# Changing a nanobody against a CopG family regulator

The target is a CopG family transcriptional regulator from the Rhizobium/Agrobacterium group.

Target sequence: MNKRVTIEMPDEMHKLVAEYAAKAGAEPDAYVKEILEQHLEDLHDIAAAEAAMERIRNGERTYTWEEMERELGLED

Starting nanobody: DVQLVESGGGLVQAGGSLRLSCAASGFTIENKFMYWGRQAPGKGREWVSGIIIINGDTAYAKSVKGRFTISRDNAKNTLYLQMNNLKPEDTALYYCARYSSLGGGKSYWGQGTQVTVSS

Structure prediction before any mutation:
């Protein structure tokens, strides 16, 4: 279920969002959502990577690529 | 398009050195966790080293610790692997990768660069 959030922004910022969304071939709200998703992904991924790397530095074994992906949370 | 292109592999004598490069395009590496892996003939893919680009925090597989150094150049959007004191068992196809976990994102890696270490 989706939630709606309304964000007020200065006129100049609104014009830039519209401009760059159009260059990307996206609607303005979809463009903003993609930026937020990427930012949140980056923060989450860094936290997961720090935890995984600490386990690696404390361990004495070689990881397969698949084991590393599991430690990072890349599961389907 | 997200793309990773590895280069710098080659044939080298045991004890030698190589520096691998991973040129990234379609995204900026600065806020990513990136890593190198390798695959020797007839073996599964092994994780080698990773780096959190923004703060430089690194980790290494035991088999390469002290011999390999992962690094980056944000201005060139490029990841590096300096490989010193190479051994025949380091012979493999080397890949770089970008970690991505949320949404419909994909793990991205290149075609790899071959490193062959002769005894």
């Amino acid at each position: 279920m989706n939630k709606r959030v309304t964000i007020e922004m200065p006129d100049e910022m609104h014009k830039l969002v519209a401009e760059y969304a159009a260059k990307a071939g996206a609607e303005p709200d979809a463009y903003v959502k993609e930026i937020l998703e990427q930012h949140l992904e980056d923060l989450h991924d860094i936290a997961a990577a720090e935890a995984a790397m600490e386990r690696i530095r404390n361990g004495e074994r070689t990881y397969t690529w698949e084991e590393m992906e599991r430690e990072l949370g890349l599961e389907d | 398009d997200v793309q990773l292109v590895e280069s710098g592999g080659g044939l080298v004598q045991a004890g030698g050195s190589l520096r691998l490069s991973c040129a990234a395009s379609g995204f900026t590496i600065e806020n990513k966790f990136m890593y190198w892996g390798r695959q020797a003939p007839g073996k599964g893919r092994e994780w080698v080293s990773g780096i959190i680009i923004i703060n430089g925090d690194t980790a290494y597989a035991k088999s390469v610790k002290g011999r390999f150094t992962i690094s980056r150049d944000n201005a060139k959007n490029t990841l590096y692997l300096q490989m010193n004191n190479l051994k025949p068992e380091d012979t493999a196809l080397y890949y770089c990768a970008r970690y991505s976990s949320l949404g419909g994102g994909k793990s991205y890696w290149g075609q790899g660069t071959q490193v062959t270490v002769s005894s």

The site is mostly helical, with acidic target residues (E41, D42, D45) and a hydrophobic surface (I46, M53, W65, L72). The nanobody meets it with all three CDR loops and part of its framework. Numbering is sequential along each chain.

All structures and outcomes here come from computation: they are plausible, but none has been measured. Each design is compared with the baseline, the best design so far.

## I52->L

Q: What does I52->L do in CDR2?

A: It is predicted to weaken binding and is dropped. Isoleucine rests against target I46, A49, E50 and M53. With leucine the complex cannot be modelled reliably, so a need for isoleucine's shape is only an inference.

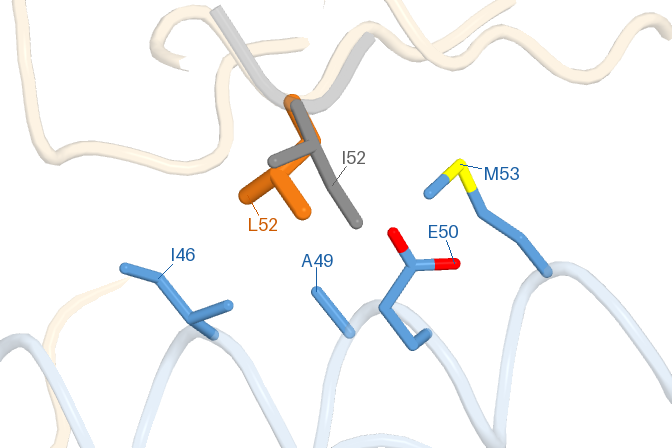
I52->L, with the old side chain gray, the new one orange, and target I46, A49, E50 and M53 blue. Dashes in these pictures mark polar contacts in a single prediction; only those that persist from model to model count as bonds in the text.

## K32->R

Q: How does K32->R fare in CDR1?

A: It underperforms in silico. Lysine forms a salt bridge with target D42. Arginine keeps the charge but yields no dependable structure, suggesting that charge alone is not enough.

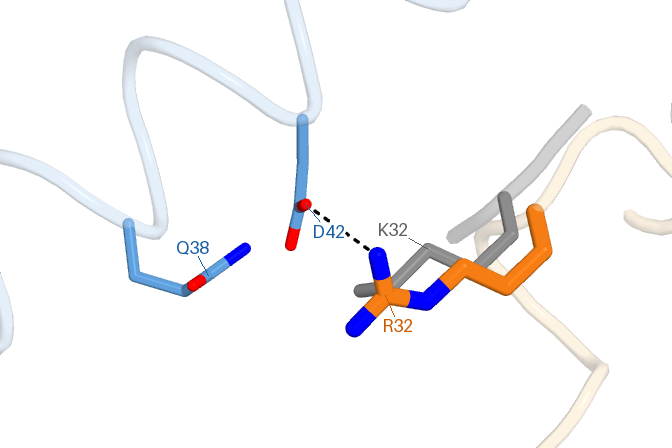
K32->R beside target Q38 and D42.

## D57->S

Q: What follows from D57->S in CDR2?

A: Predicted binding is about the same, so aspartate stays. Serine escapes the like charge of target E50, but trades packing on M53 and a salt bridge with target R57 for a hydrogen bond to that arginine. These effects may cancel.

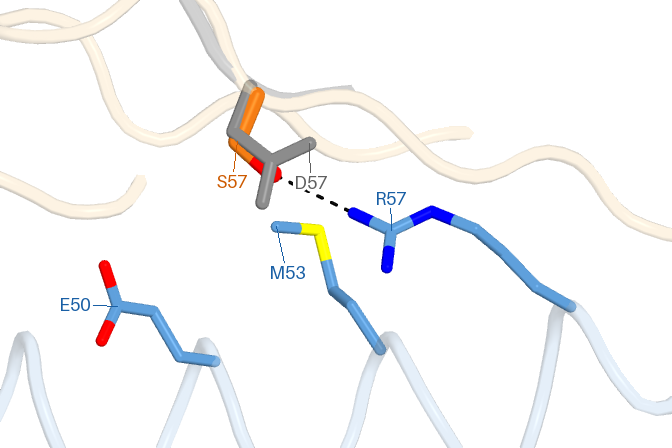
D57->S with target E50, M53 and R57.

## N31->F

Q: What happens with N31->F in CDR1?

A: The design ties in silico and is not kept. Both side chains lie against target D42, and the ring finds no new partner.

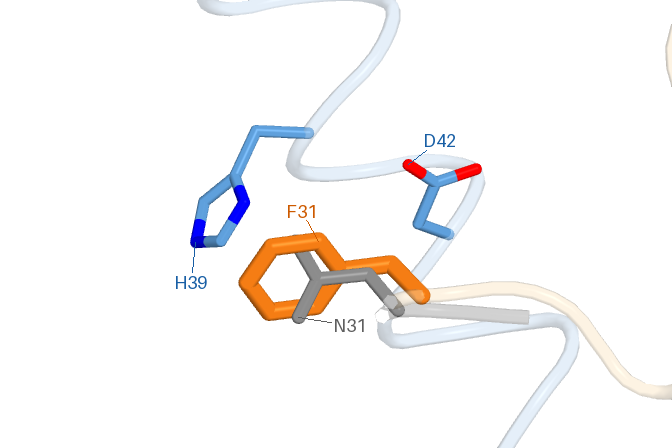
N31->F near target H39 and D42.

## S101->K

Q: How does S101->K in CDR3 compare?

A: It leaves predicted binding about level, and the baseline stands. Serine hydrogen-bonds to target D45 through its side chain, and to E41 and D45 through its backbone. Lysine keeps only the backbone bond to D45, but touches and hydrogen-bonds to target G73, apparently an even exchange.

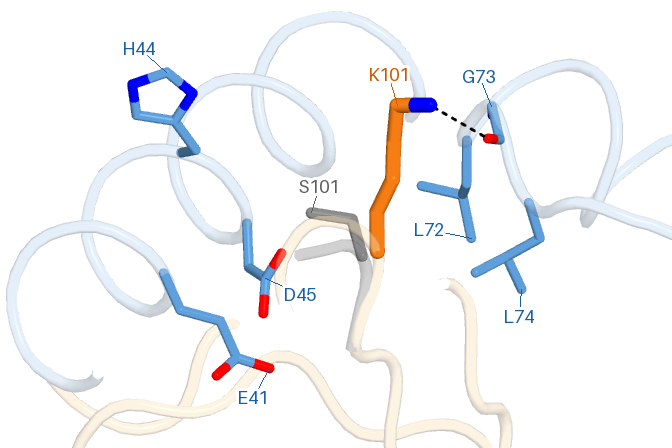
S101->K among target E41, H44, D45 and G73.

## R98->Y/S100->K

Q: What do R98->Y/S100->K do together in CDR3?

A: The pair is predicted to strengthen binding and enters the baseline. Where serine offers target E41 a hydrogen bond, lysine adds packing and a salt bridge, which suits this acidic patch. Neither residue at binder position 98 holds a lasting target contact. Between them, binder Y99 gains target E69 but loses D45, L74 and a hydrogen bond to L72. The salt bridge is a plausible cause, but neither change is tested alone.

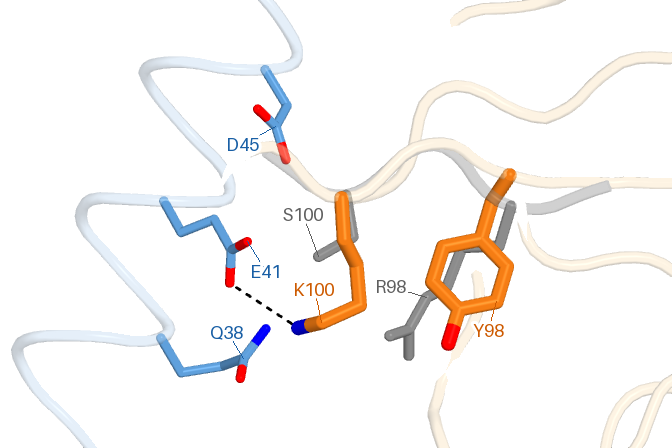
R98->Y/S100->K with target Q38, E41 and D45.

## Y35->R/I54->L

Q: What comes of Y35->R/I54->L, in CDR1 and CDR2?

A: This design underperforms the new baseline in silico. Arginine still touches target W65, while binder position 54 loses its faint contact with I46. A backbone hydrogen bond between binder W47 and target Y63 also goes. A charge may suit this hydrophobic area poorly, though either change could be responsible.

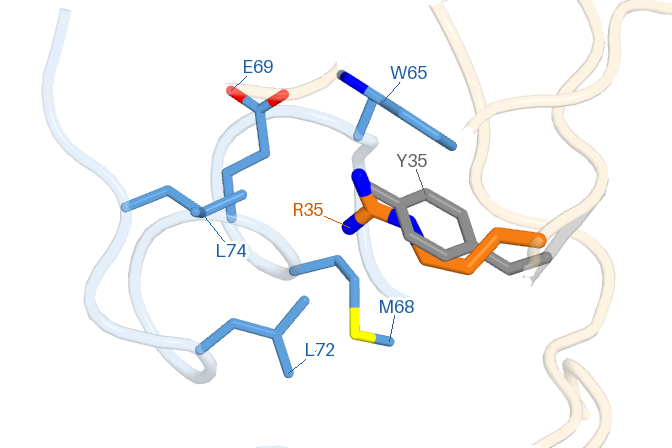
Y35->R with target W65, M68, E69 and L72.

## I54->Y

Q: What about I54->Y in CDR2?

A: The computed result hardly moves, and isoleucine stays. It only grazes target I46, and tyrosine only grazes I46 and E50, so the position seems peripheral.

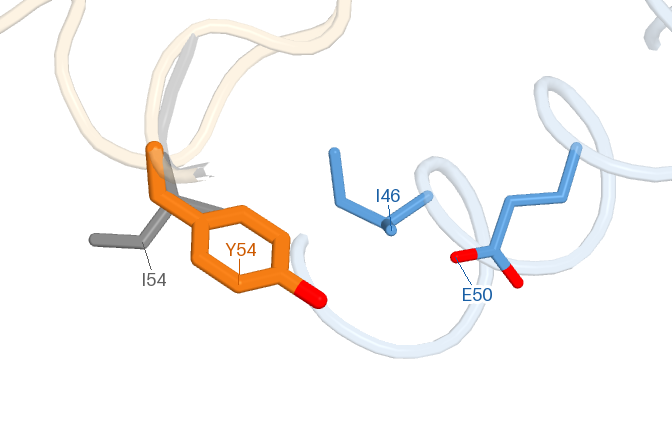
I54->Y beside target I46 and E50.

## Y99->V

Q: How does Y99->V play out in CDR3?

A: It is predicted to strengthen binding greatly and is carried forward. Valine touches target E69 and L72 just as tyrosine does. Elsewhere, binder G104 gains a backbone hydrogen bond with target E75, and binder S107 leaves W65. The smaller side chain may let the loop settle more favorably.

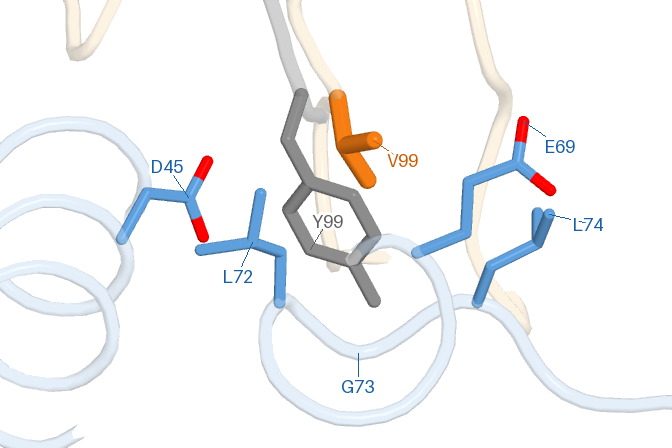
Y99->V with target D45, E69, L72 and L74.

## S107->M

Q: What is the effect of S107->M in CDR3?

A: In silico, it underperforms by a wide margin. Methionine reaches target W65 and L74 but gives up serine's hydrogen bond to E69. Binder V99 also loses E69, W109 loses W65, and K100 loses its salt bridge to E41. The extra bulk probably displaces its neighbors.

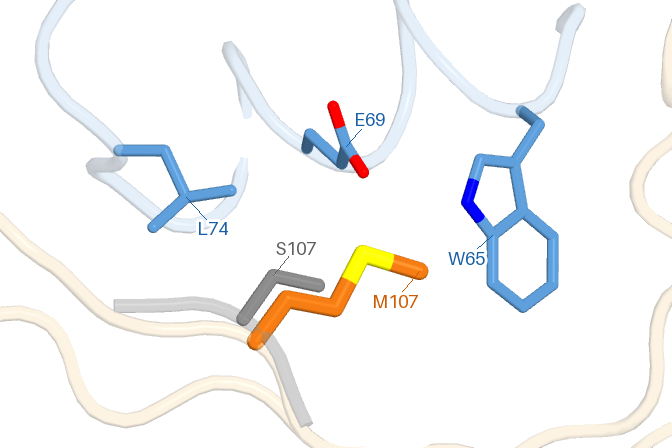
S107->M among target W65, E69 and L74.

## G50->A

Q: Where does G50->A in CDR2 lead?

A: It is predicted to weaken binding sharply. Glycine just brushes target M53, and the alanine design has no trustworthy placement on the target. There may be no room for even a methyl group.

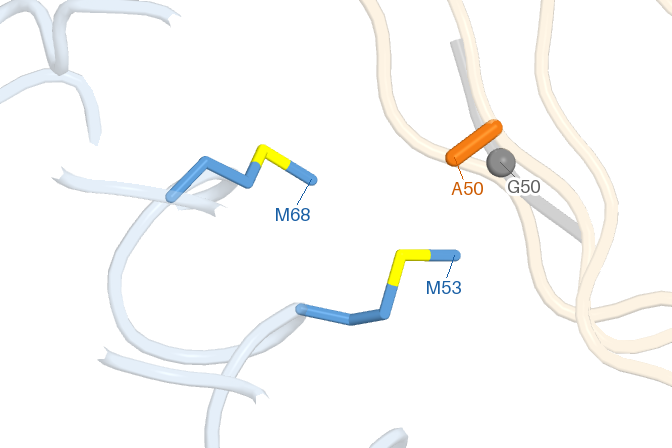
G50->A near target M53 and M68.

## L102->Y

Q: How does L102->Y fare in CDR3?

A: This design outperforms in silico and becomes the baseline. Tyrosine keeps leucine's packing and backbone hydrogen bond with target E41, and also covers E37, L40 and H44. Binder S101 gains a hydrogen bond to H44. The broader cover of the helix seems to outweigh binder W47 losing target Y63.

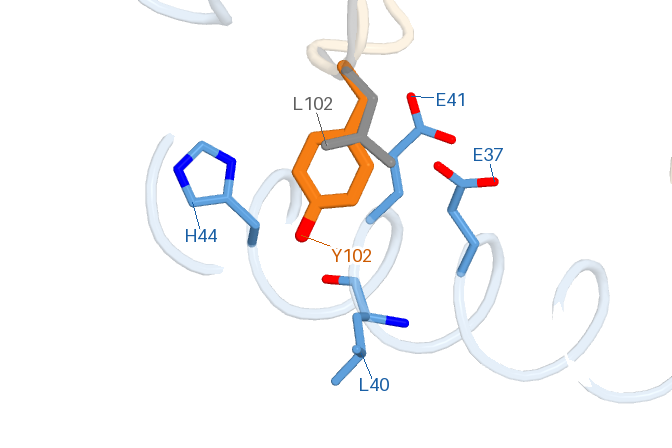
L102->Y with target E37, L40, E41 and H44.

## Y35->I/G104->R

Q: What happens with Y35->I/G104->R, in CDR1 and CDR3?

A: Together they are predicted to weaken binding considerably. Isoleucine keeps target W65 but loses L72, and arginine loses glycine's backbone hydrogen bond with target E75. Binder W47 and D57 regain some contacts, apparently too little to compensate. The share of each change is unknown.

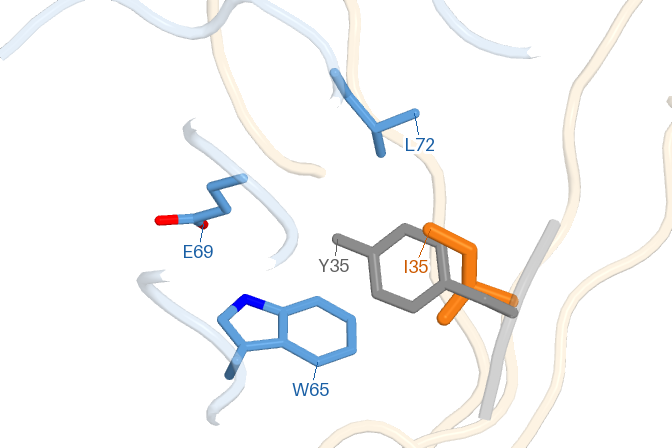
Y35->I beside target W65, E69 and L72.

## Y102->V

Q: What does Y102->V do in CDR3?

A: Valine underperforms in silico. It holds target E41 but not E37, L40 or H44, and binder S101 loses its bond to H44. As with leucine, the side chain seems too small to span this helix face.

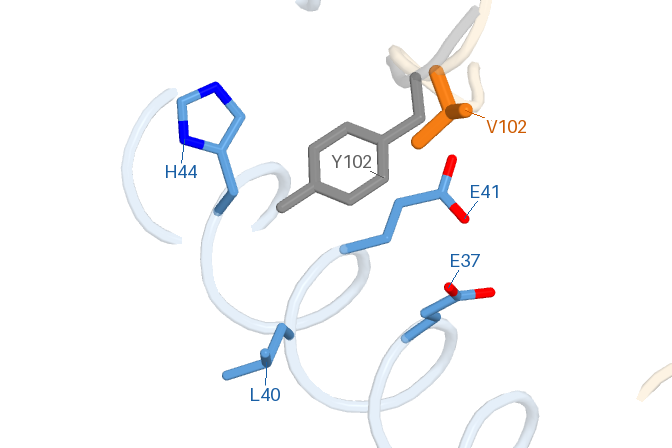
Y102->V with target E37, L40, E41 and H44.

## G50->L

Q: How does G50->L in CDR2 compare?

A: It underperforms heavily in silico. Leucine presses on target M53, but binder F33 loses that residue, A59 loses I56, and K100 stops packing on E41, although other contacts form. Together with alanine, this suggests that a side chain here crowds the interface.

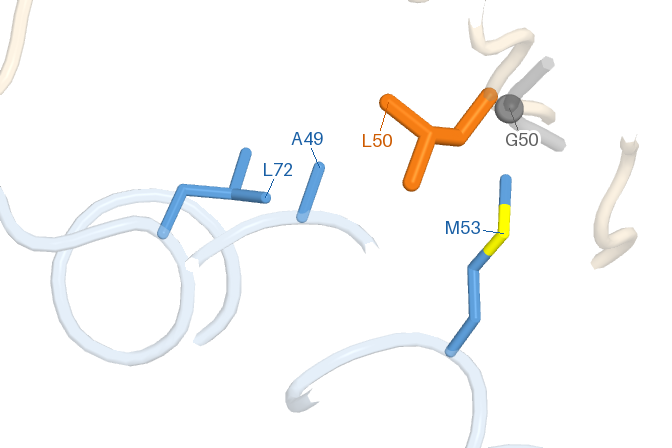
G50->L near target A49, M53 and L72.

## K100->S/Y102->L

Q: What follows when K100->S/Y102->L restores two starting CDR3 residues?

A: The reversal is predicted to weaken binding. The salt bridge to target E41 becomes a hydrogen bond, and contacts with E37, L40 and H44 disappear. Leucine already trails tyrosine at binder position 102, so the lysine's own contribution remains unsettled.

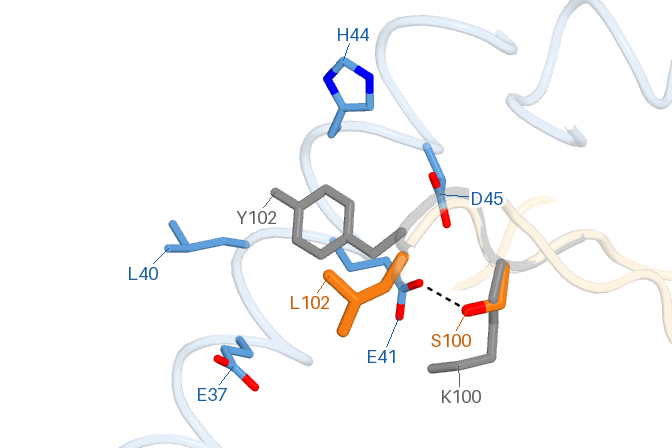
K100->S/Y102->L with target E37, L40, E41, H44 and D45.

## K32->N

Q: What is the effect of K32->N in CDR1?

A: Predicted binding weakens greatly. The short, neutral asparagine loses the salt bridge to target D42 and merely skims I46. Binder K100 switches its salt bridge from E41 to D42, while S101 loses its backbone bond to E41 and Y102 loses L40. Leaving D42 unpaired may pull CDR3 out of position.

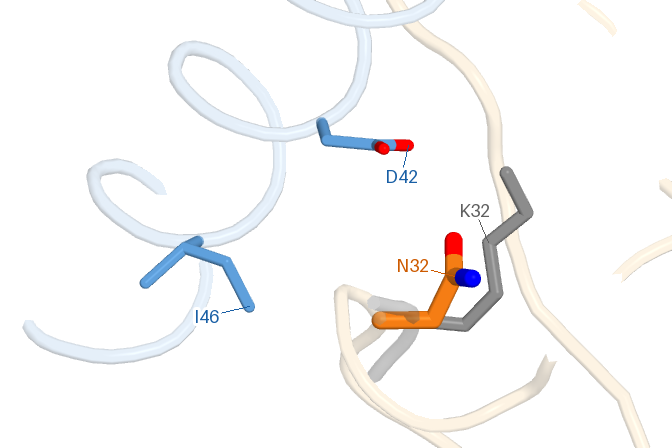
K32->N beside target D42 and I46.

## R98->Y/Y99->V/S100->K/L102->Y

The best design carries these four changes and far outperforms the starting nanobody in silico.

Final sequence: DVQLVESGGGLVQAGGSLRLSCAASGFTIENKFMYWGRQAPGKGREWVSGIIIINGDTAYAKSVKGRFTISRDNAKNTLYLQMNNLKPEDTALYYCAYVKSYGGGKSYWGQGTQVTVSS

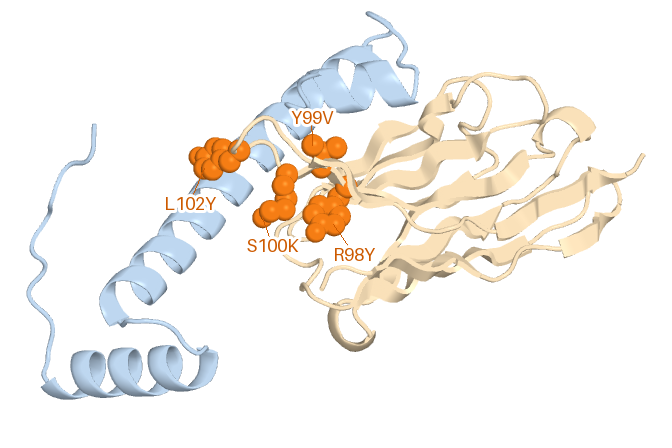
The final complex, with the target pale blue, the binder pale orange and the changed side chains as orange spheres.

## What this target wants

Along the acidic helix, the predictions favor lysine at binder position 32, paired with target D42, and a broad tyrosine at 102. Binder K100 pairs with target E41, though its benefit is seen only alongside Y98. Compact valine is strongly favored over tyrosine at 99.

The modelled hydrophobic interface rests on binder F33 and I52 around target M53, W47 against I56 and M68, and Y35, R45, Y95 and W109 around W65.

The predictions favor keeping binder G50 and S107 small and, less certainly, retaining Y35 and G104. They disfavor even the conservative I52->L and K32->R, as well as bulk that gains local contacts at its neighbors' expense. The single changes tried at binder positions 31, 54, 57 and 101 make little computed difference.